Designing a nanobody against a bacterial cold-shock protein

The target is a bacterial protein of the cold-shock DNA-binding family.

Target sequence: MLQEGKIKFFDSQKGFGFISPNEGNKDIFVHRNNVENLGFDQGLKDGEAVEFDVEETSKGLSAINVRSLA

Starting nanobody, numbered sequentially along its chain: QVQLVESGGGLVQAGDSLRLSCAASGRGFSYYDMGWFRQALGKEREFVAVIRWYNDDTYYTDSVKGRFTISRDNAKNTVYLQMNSLKPEDTAVYYCARVPPGLDDVEDYADNADYWGQGTQVTVSS

Folding the sequences together gives this model.
Amino acid sequence: MLQEGKIKFFDSQKGFGFISPNEGNKDIFVHRNNVENLGFDQGLKDGEAVEFDVEETSKGLSAINVRSLA
Amino acid sequence: QVQLVESGGGLVQAGDSLRLSCAASGRGFSYYDMGWFRQALGKEREFVAVIRWYNDDTYYTDSVKGRFTISRDNAKNTVYLQMNSLKPEDTAVYYCARVPPGLDDVEDYADNADYWGQGTQVTVSS
């Protein structure tokens, strides 16, 4: 289910971050490996608009197929 | 760069309570798991408690369950350990640790912590 949101936090050394969805009330975890066209050691910037699908895991919601809309 | 600074340790008598604090610098405190570990003289460092970023789920080692409570205040970038009914066996240096989220097992927290505090001594006399 495709959604849109903005990057709220990204730790480029550890390769994870969080997306604030445009609709919804919980931040969504994202691993760097699920971000399209992201280079090694690179991250997404705070406030960067993204689209993504959401996967439910045993540890909570996780974003997949994440791509920048910039 | 992240710094973790523990405080609140001291010398107390068995049965007393003590509250440890760990102040964290840096961005994104609320997105990390936070843990407390301890090391008694001559022993390996052992897991005490962790509070997860997700839903603030908590886990404790068996010897402290019911006596210790981990909590966090994301607005103050601080994690706490409330230690009640202290025993001489709780004597140790207590360390705060920051752990990237996503680990399944608390046994993996020590090896995956990216920052550690310098520790605060807790001594419980009988």
């Amino acid at each position: 289910m495709l959604q849109e949101g903005k990057i709220k936090f990204f730790d480029s050394q550890k390769g994870f971050g969080f997306i604030s969805p445009n609709e919804g009330n919980k931040d969504i975890f994202v691993h760097r490996n699920n971000v399209e066209n992201l280079g090694f050691d690179q991250g997404l910037k705070d406030g960067e608009a993204v689209e993504f699908d959401v996967e439910e895991t045993s540890k909570g919601l996780s974003a997949i197929n994440v791509r920048s809309l910039a | 760069q992240v710094q973790l600074v523990e405080s609140g340790g001291g010398l107390v008598q068995a049965g007393d309570s003590l509250r440890l604090s760990c102040a964290a610098s840096g961005r994104g405190f609320s997105y990390y798991d936070m843990g407390w570990f301890r090391q008694a003289l001559g022993k390996e460092r052992e897991f005490v408690a962790v509070i997860r970023w997700y839903n603030d789920d908590t886990y404790y080692t068996d010897s402290v369950k019911g006596r210790f409570t981990i909590s966090r205040d994301n607005a103050k970038n601080t994690v706490y350990l409330q230690m009640n009914s202290l025993k001489p066996e709780d004597t140790a240096v207590y360390y705060c640790a920051r752990v990237p989220p996503g680990l399944d097992d608390v046994e993996d927290y020590a090896d995956n912590a990216d920052y550690w505090g310098q520790g605060t001594q807790v001594t419980v006399s009988s």

All structures and outcomes here come from a model's predictions of the interface, and nothing is measured in a laboratory.

Trial 1. The binder takes Gly28Met and Tyr31Trp, both in CDR1. Gly28 only grazes target Phe9, while Tyr31 lies against target Phe9, Phe18 and Asp27 and hydrogen bonds to that aspartate. The pair ranks lower than the starting design, which remains the incumbent. The model cannot place the variant with confidence. Tryptophan is larger than tyrosine and lacks its hydroxyl, so it may fit poorly here, but the methionine could also be responsible.

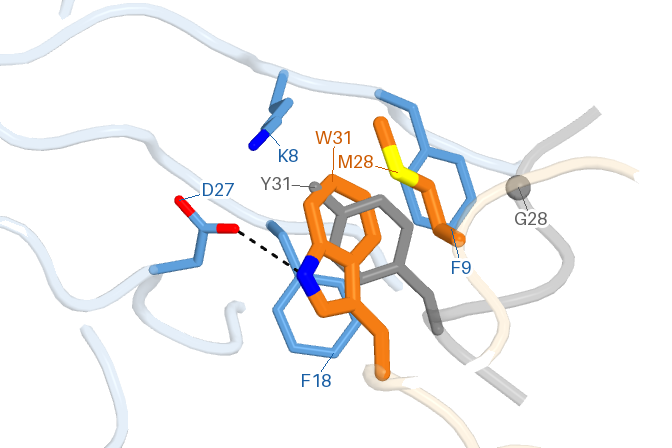
Tyr31Trp and Gly28Met near target Lys8, Phe9, Phe18 and Asp27, with old side chains in gray, new ones in orange and target residues in blue. Throughout, dashed lines are the polar contacts of just the one model drawn; the discussion ignores those that don't recur across predictions.

Trial 2. Tyr32Met in CDR1 is paired with Gly102Tyr in CDR3. Tyr32 rests on target Phe9 and Phe16 and hydrogen bonds to Asp11, and Gly102 makes a backbone hydrogen bond to target Lys59. This design ranks lower and is dropped. No reliable binding pose emerges. Methionine offers neither the ring nor the hydroxyl of tyrosine, and replacing glycine restricts a loop, so either change could account for the result.

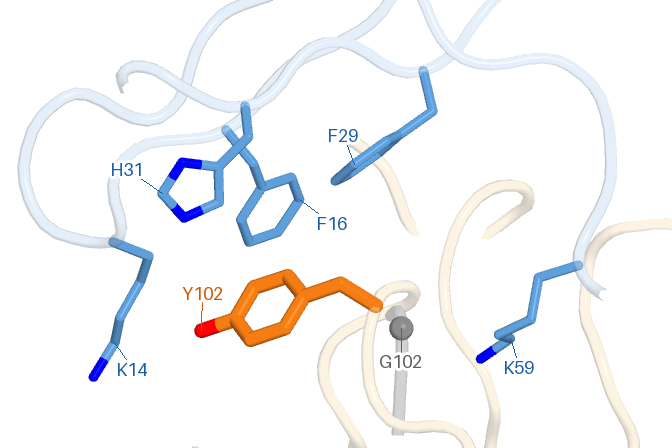
Gly102Tyr, shown with target Lys14, Phe16, Phe29, His31 and Lys59.

Trial 3. The same binder positions receive Tyr32Ser and Gly102Arg, replacing the tyrosine beside target Phe9, Asp11 and Phe16 and the glycine bonded to Lys59. Again the variant ranks lower, leaving the incumbent in place. Its position on the target is uncertain. Serine is probably too short to stand in for tyrosine, and arginine may be repelled by Lys59, though the trial cannot separate these effects.

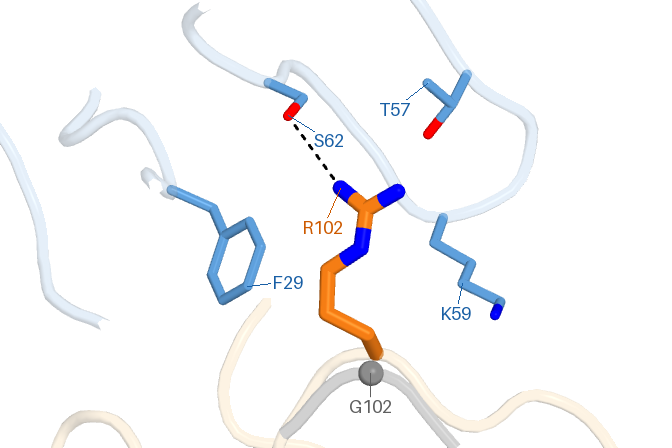
Gly102Arg beside target Phe29, Thr57, Lys59 and Ser62.

Trial 4. The changes are Trp53Tyr in CDR2 and Val99Ser in CDR3. Trp53 leans on target Phe18, whereas Val99 has no consistent contact with the target. The design ranks higher and becomes the incumbent, carrying both changes forward. Tyr53 still meets Phe18, Ser99 finds no steady partner, and binder Tyr31 stops packing against target Asp27. A smaller aromatic ring appears sufficient at position 53, but the contacts do not explain the gain or show which change supplies it.

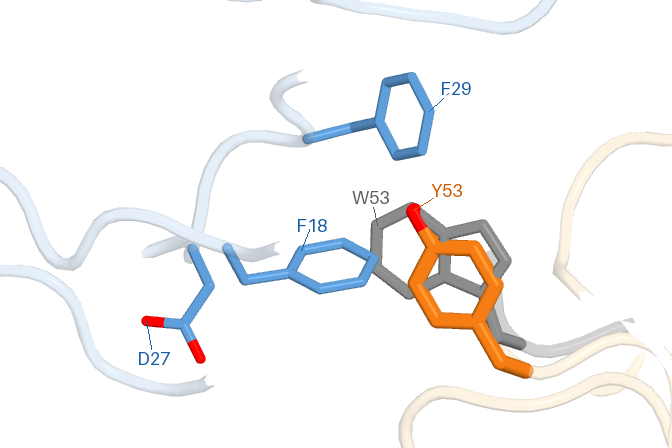
Trp53Tyr with target Phe18, Asp27 and Phe29.

Trial 5. CDR1 takes Gly28Phe and Tyr32Leu. The glycine brushes target Phe9, and the tyrosine contacts Phe9, Phe16 and Asp11. Together the changes rank far lower, and neither is kept. The predicted complex is too uncertain to read. Leucine preserves hydrophobic character but loses the flat ring and the ability to hydrogen bond through its side chain, a plausible cost, although the added phenylalanine cannot be ruled out here.

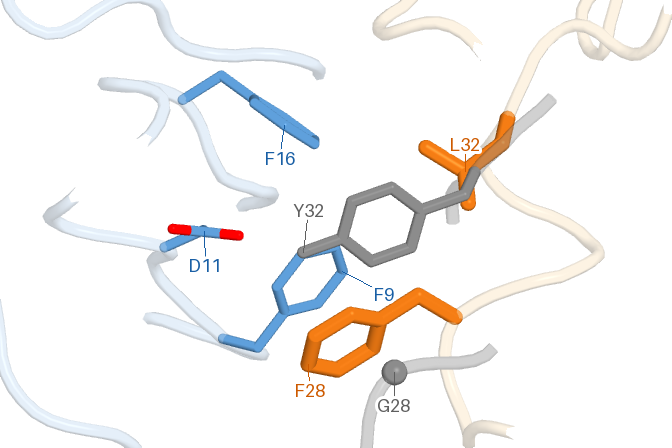
Tyr32Leu and Gly28Phe near target Phe9, Asp11 and Phe16.

Trial 6. Gly28Pro is made alone, at the CDR1 position that lightly touches target Phe9. It ranks lower, so the incumbent stands. Pro28 makes no lasting contact. Binder Tyr31 regains its packing against target Asp27, but binder Arg27 loses a salt bridge to target Asp46, and binder Tyr32 loses both its Phe9 contact and its hydrogen bond to Asp11. Proline's constrained backbone probably reshapes the loop, which would explain why the losses extend to its neighbours.

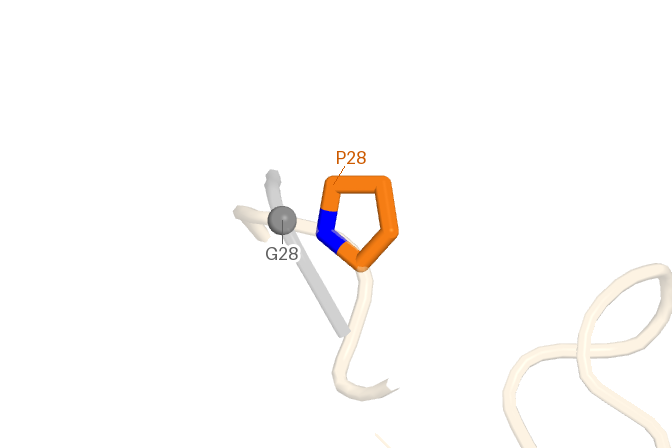
Gly28Pro, with the old binder laid onto the new pose and no target residue near enough to draw.

Trial 7. Tyr32His alters only the CDR1 ring that sits on target Phe9 and Phe16 and bonds to Asp11. The result ranks far lower and is discarded. The model finds no convincing pose. Histidine is aromatic and can form hydrogen bonds, but it is shorter and more polar, and may be unable to cover the phenylalanines while reaching Asp11. This isolated change suggests that losing Tyr32 also contributes in trials 2, 3 and 5.

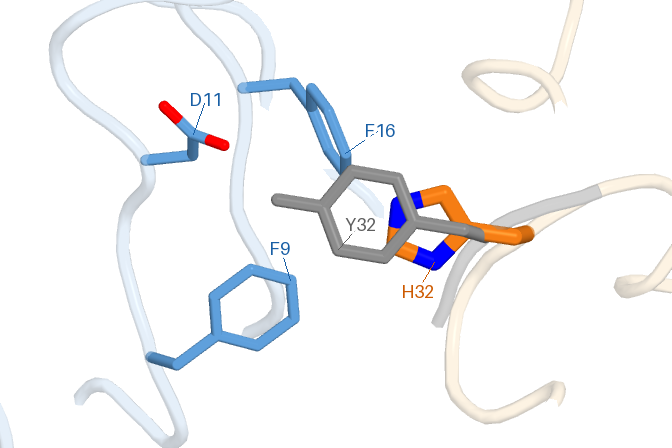
Tyr32His with target Phe9, Asp11 and Phe16.

Trial 8. Pro101Ile and Asp114Trp both fall in CDR3. Pro101 nestles among target Phe16, Phe18 and Phe29, while Asp114 touches target Lys14 and lies near the similarly charged Asp11. The variant ranks far lower than the incumbent, which is retained. There is no dependable structure to inspect. Proline rings pack well on aromatic faces and stiffen loops, and isoleucine may sacrifice both advantages, though the bulky tryptophan is another possible cause.

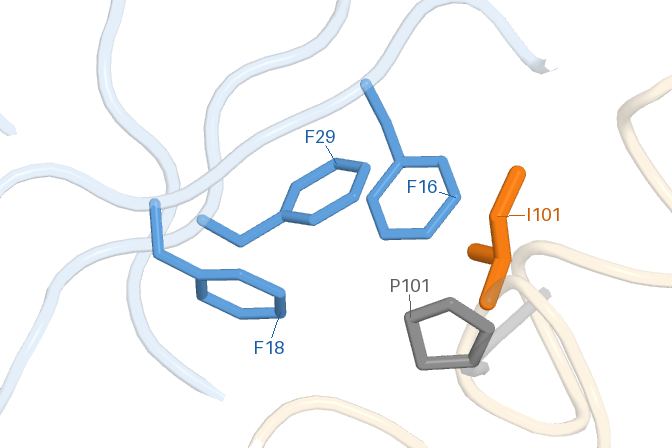
Pro101Ile among target Phe16, Phe18 and Phe29.

Trial 9. Gly102His adds a side chain where CDR3 meets target Lys59 through a backbone hydrogen bond. This design ranks far higher and takes over as the incumbent. His102 packs against target Phe29, Lys59 and Gly60 and hydrogen bonds to the Lys59 backbone, and binder Tyr31 recovers its packing against target Asp27. The imidazole ring likely fills room that glycine leaves empty between an aromatic strand residue and a loop, a setting suited to something both flat and polar.

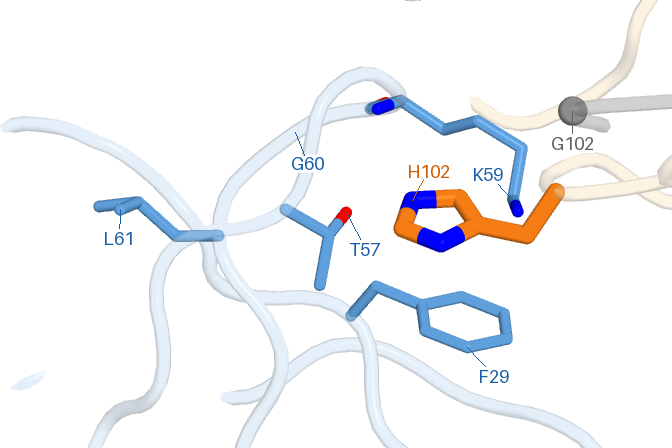
Gly102His with target Phe29, Thr57, Lys59, Gly60 and Leu61.

Trial 10. Asp114Asn neutralizes the CDR3 residue that rests against target Lys14, close to target Asp11. It ranks lower, and the aspartate stays. Asn114 keeps the Lys14 contact, and the pairing of like charges is gone. One possible reason for the drop is that attraction to the lysine outweighs repulsion from Asp11, so a charge should be judged against all its neighbours.

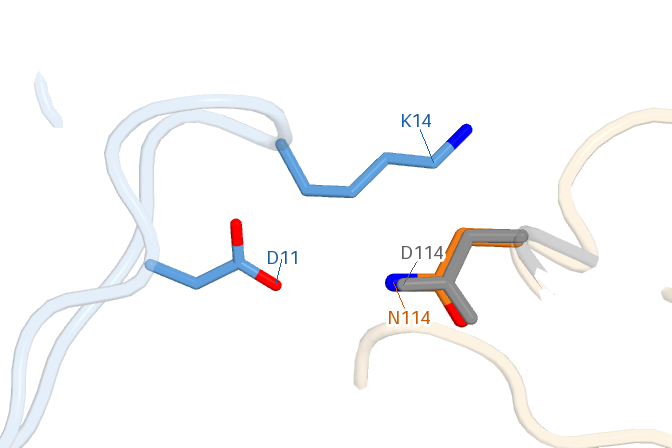
Asp114Asn near target Asp11 and Lys14.

Trial 11. Arg98Pro replaces an arginine at the base of CDR3 that forms a salt bridge with target Asp11. The change ranks lower and is not adopted. Pro98 has no steady contact with the target, and binder Asp114 is no longer close to Asp11. Loss of the positive partner for Asp11 is a likely cost, and proline may also distort the start of the loop.

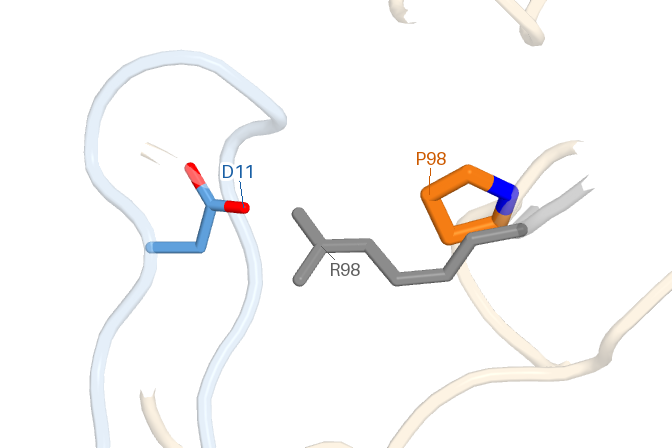
Arg98Pro, shown with target Asp11.

Trial 12. Gly28Phe in CDR1 is combined with Asn55Arg in CDR2. Gly28 skims target Phe9. Asn55, which hydrogen bonds to target Lys26 in the starting design, has no regular partner in the incumbent. The combination ranks higher, and both changes are carried forward. Phe28 packs against target Lys8 and Phe9, while Arg55 makes no stable contact. Binder Tyr31 gains a hydrogen bond to Lys8 and binder Tyr54 reaches target Ser58, but binder Arg27 gives up target Phe9 and Asp46. The new aromatic packing is a plausible source of the gain, though neither change is tested alone. Phe28 can evidently be accommodated, which points further toward Tyr32Leu in trial 5.

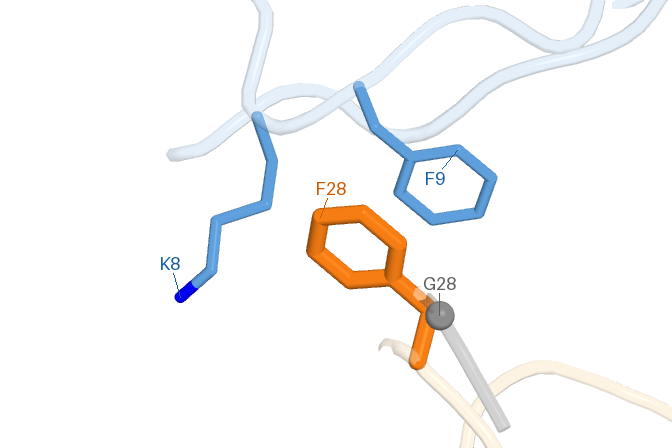
Gly28Phe beside target Lys8 and Phe9.

Trial 13. The binder receives Tyr54Glu in CDR2 and Asp114Tyr in CDR3. Tyr54 lies along target Ser58, Lys59 and Gly60, and Asp114 sits by target Lys14 and Asp11. This pair ranks far lower, so the incumbent is unchanged. Glu54 has no steady hold on the target, and Tyr114 scarcely reaches Lys14. Binder Arg52 also loses its packing against Lys59, although binder His102 gains a backbone hydrogen bond to that lysine. Reduced packing at both sites may contribute, and an acid placed near Lys59 does not automatically form a salt bridge.

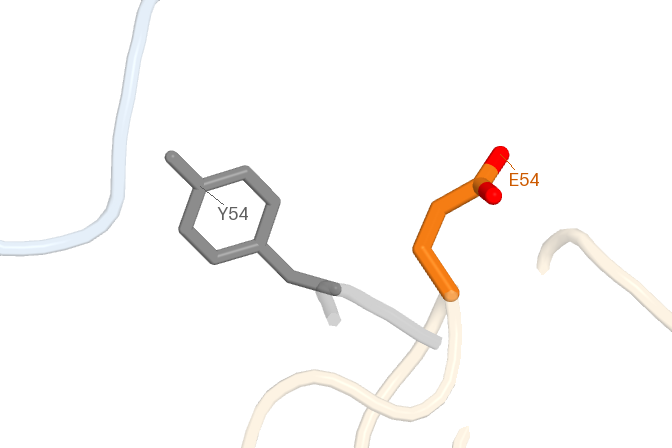
Tyr54Glu, with the old binder superimposed on the new pose and no target residue within drawing range.

Trial 14. His102Gly restores the starting residue, removing the CDR3 ring that contacts target Phe29, Lys59 and Gly60. The reversion ranks far lower, and histidine is kept. Gly102 makes only a backbone hydrogen bond to Lys59. In CDR2, Arg52 no longer packs against target Lys59, nor Tyr54 against Ser58. This mirrors trial 9 and suggests that the histidine also helps seat its binder neighbours on the target loop.

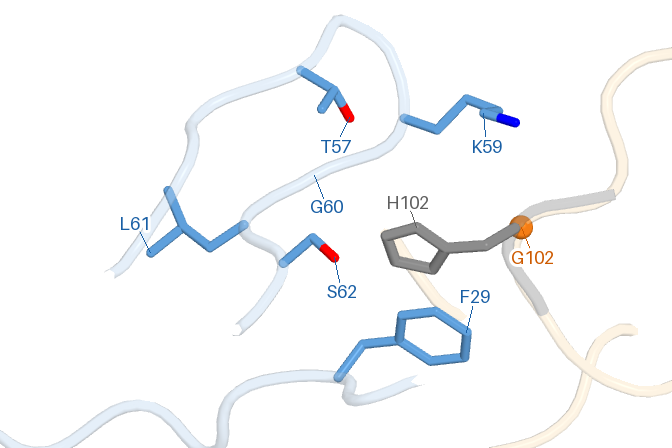
His102Gly with target Phe29, Thr57, Lys59, Gly60, Leu61 and Ser62.

Trial 15. Pro101Met changes just the CDR3 residue that lies on target Phe16, Phe18 and Phe29. Against the incumbent it ranks far lower, and it is set aside. The binder cannot be positioned reliably. Methionine, like the isoleucine of trial 8, is hydrophobic, so that property alone seems insufficient. The compact ring of proline, or the backbone shape it imposes, is probably what suits this site.

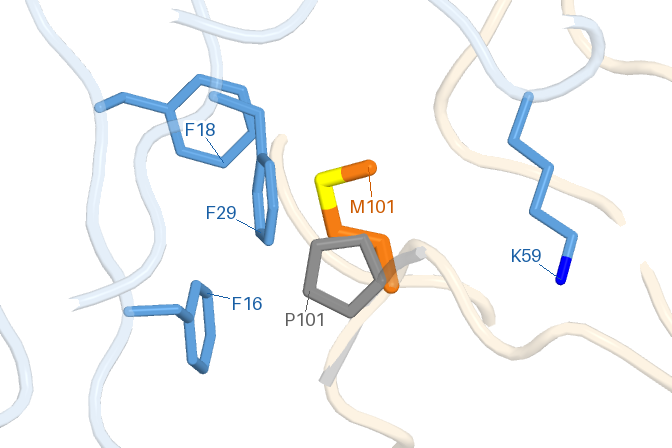
Pro101Met near target Phe16, Phe18, Phe29 and Lys59.

Trial 16. Tyr54Ser shortens the CDR2 side chain that covers target Ser58, Lys59 and Gly60. The design ranks lower, so tyrosine remains. Ser54 makes no persistent contact. Binder Tyr31 trades its hydrogen bond to target Lys8 for packing, and binder Asp114 loses its packing against target Lys14. Since neither serine nor glutamate holds the target loop, the broad face of tyrosine is likely the useful feature.

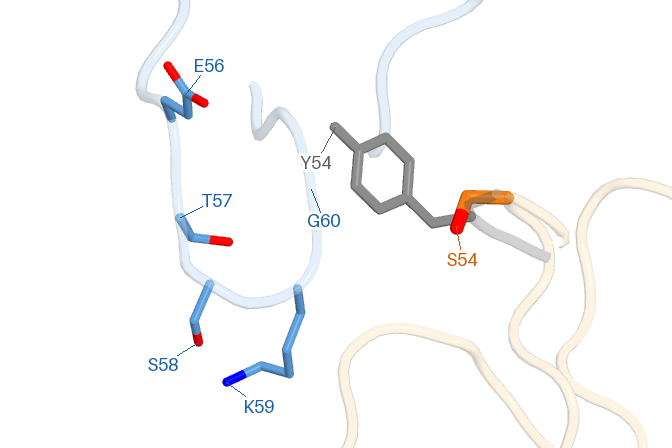
Tyr54Ser alongside target Glu56, Thr57, Ser58, Lys59 and Gly60.

Trial 17. Arg98Gln removes the charge from a CDR3 residue that, in this incumbent, is only marginally in touch with target Asp11. It ranks lower and is left behind. Gln98 has no consistent target contact, although binder Asp114 gains a salt bridge to target Lys14. Glutamine lacks proline's backbone constraint, so the shared explanation for trials 11 and 17 may be the loss of positive charge near Asp11. With so faint a contact, that reading is tentative.

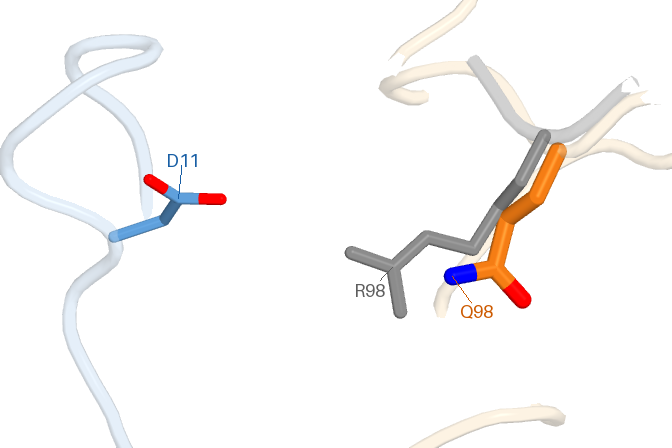
Arg98Gln, shown with target Asp11.

Trial 18. Tyr32Gly in CDR1 accompanies Leu103Lys in CDR3. Tyr32 still engages target Phe9, Phe16 and Asp11, and Leu103 forms a backbone hydrogen bond with target Lys59. The variant ranks far lower, and the incumbent holds. No trustworthy pose is obtained, as with every other replacement of Tyr32. Removing that side chain is the likelier cause, although a new lysine near Lys59 could add repulsion.

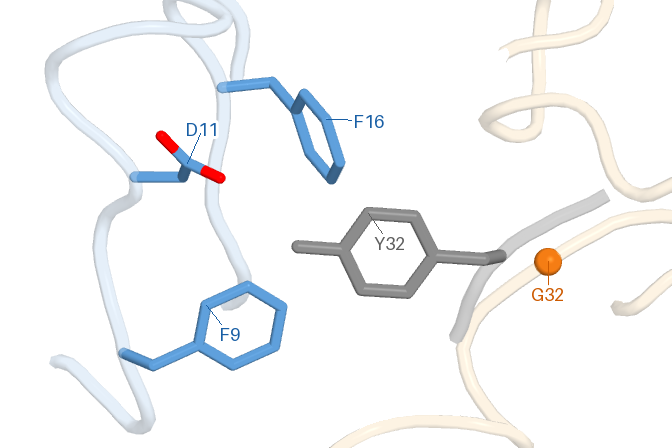
Tyr32Gly with target Phe9, Asp11 and Phe16.

Trial 19. His102Glu puts an acid in place of the CDR3 ring that meets target Phe29, Lys59 and Gly60. It ranks lower, and His102 is retained. Glu102 still packs against Phe29 and Lys59 and has a backbone hydrogen bond to the lysine, but it misses Gly60 and forms no salt bridge. Binder Tyr31 loses its hydrogen bond to target Lys8, and binder Tyr54 loses target Ser58. Glutamate seems to fill the site in part, which would fit a smaller drop than glycine causes.

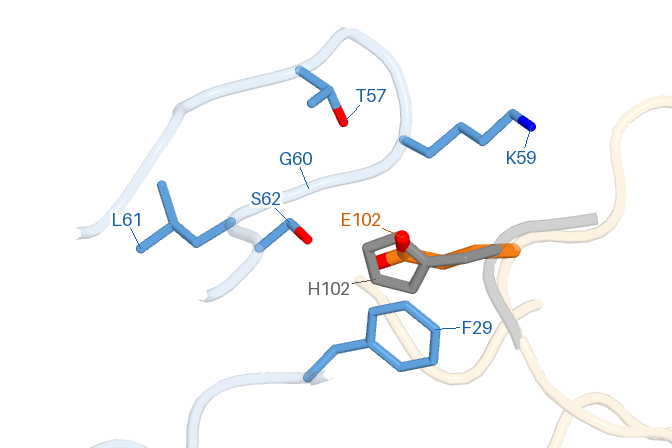
His102Glu among target Phe29, Thr57, Lys59, Gly60, Leu61 and Ser62.

The best design overall is the incumbent from trial 12, which carries Gly28Phe, Trp53Tyr, Asn55Arg, Val99Ser and Gly102His. It ranks far higher than the starting design, and its interface is predicted with confidence.

Final sequence: QVQLVESGGGLVQAGDSLRLSCAASGRFFSYYDMGWFRQALGKEREFVAVIRYYRDDTYYTDSVKGRFTISRDNAKNTVYLQMNSLKPEDTAVYYCARSPPHLDDVEDYADNADYWGQGTQVTVSS

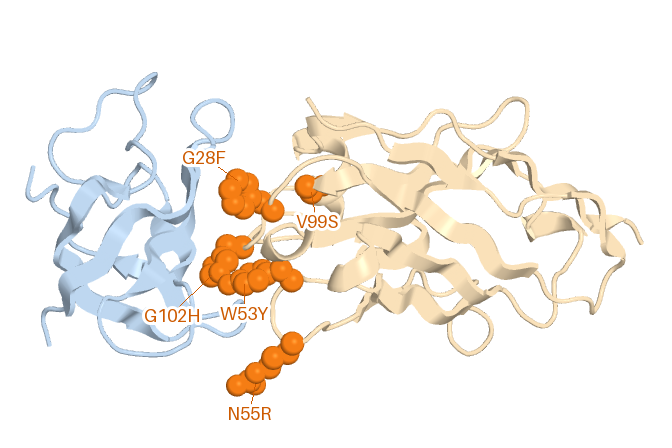
The whole final complex, with the target in pale blue, the binder in pale orange and the side chains that differ from the start as orange spheres.

Against this target, the predictions favor a binder that lays rings over the exposed strand residues Phe9, Phe16, Phe18 and Phe29 and hydrogen bonds around their edge. The clearest preferences in the binder are tyrosine at 32, which joins aromatic packing to a bond with target Asp11, proline at 101 among the phenylalanines, and histidine at 102, which links target Phe29 to the Lys59 loop. Binder Phe28, Tyr31 and Tyr53 extend this cover, though the evidence for each comes from paired changes. Arg55 and Ser99 are carried along without a visible role at the interface.

At the rim, the predictions favor binder Tyr54 along target Ser58 to Gly60, arginine at 98 near target Asp11, and aspartate at 114 beside target Lys14. Target Lys59 is further held by binder Arg52, a backbone hydrogen bond from Leu103 and a salt bridge from Asp104. The predictions argue against smaller or non-aromatic residues at binder positions 32, 54 and 102, against proline at 28 or 98, against exchanging Pro101 for an open-chain hydrophobic residue, and against neutralizing Asp114 merely because a like charge lies nearby.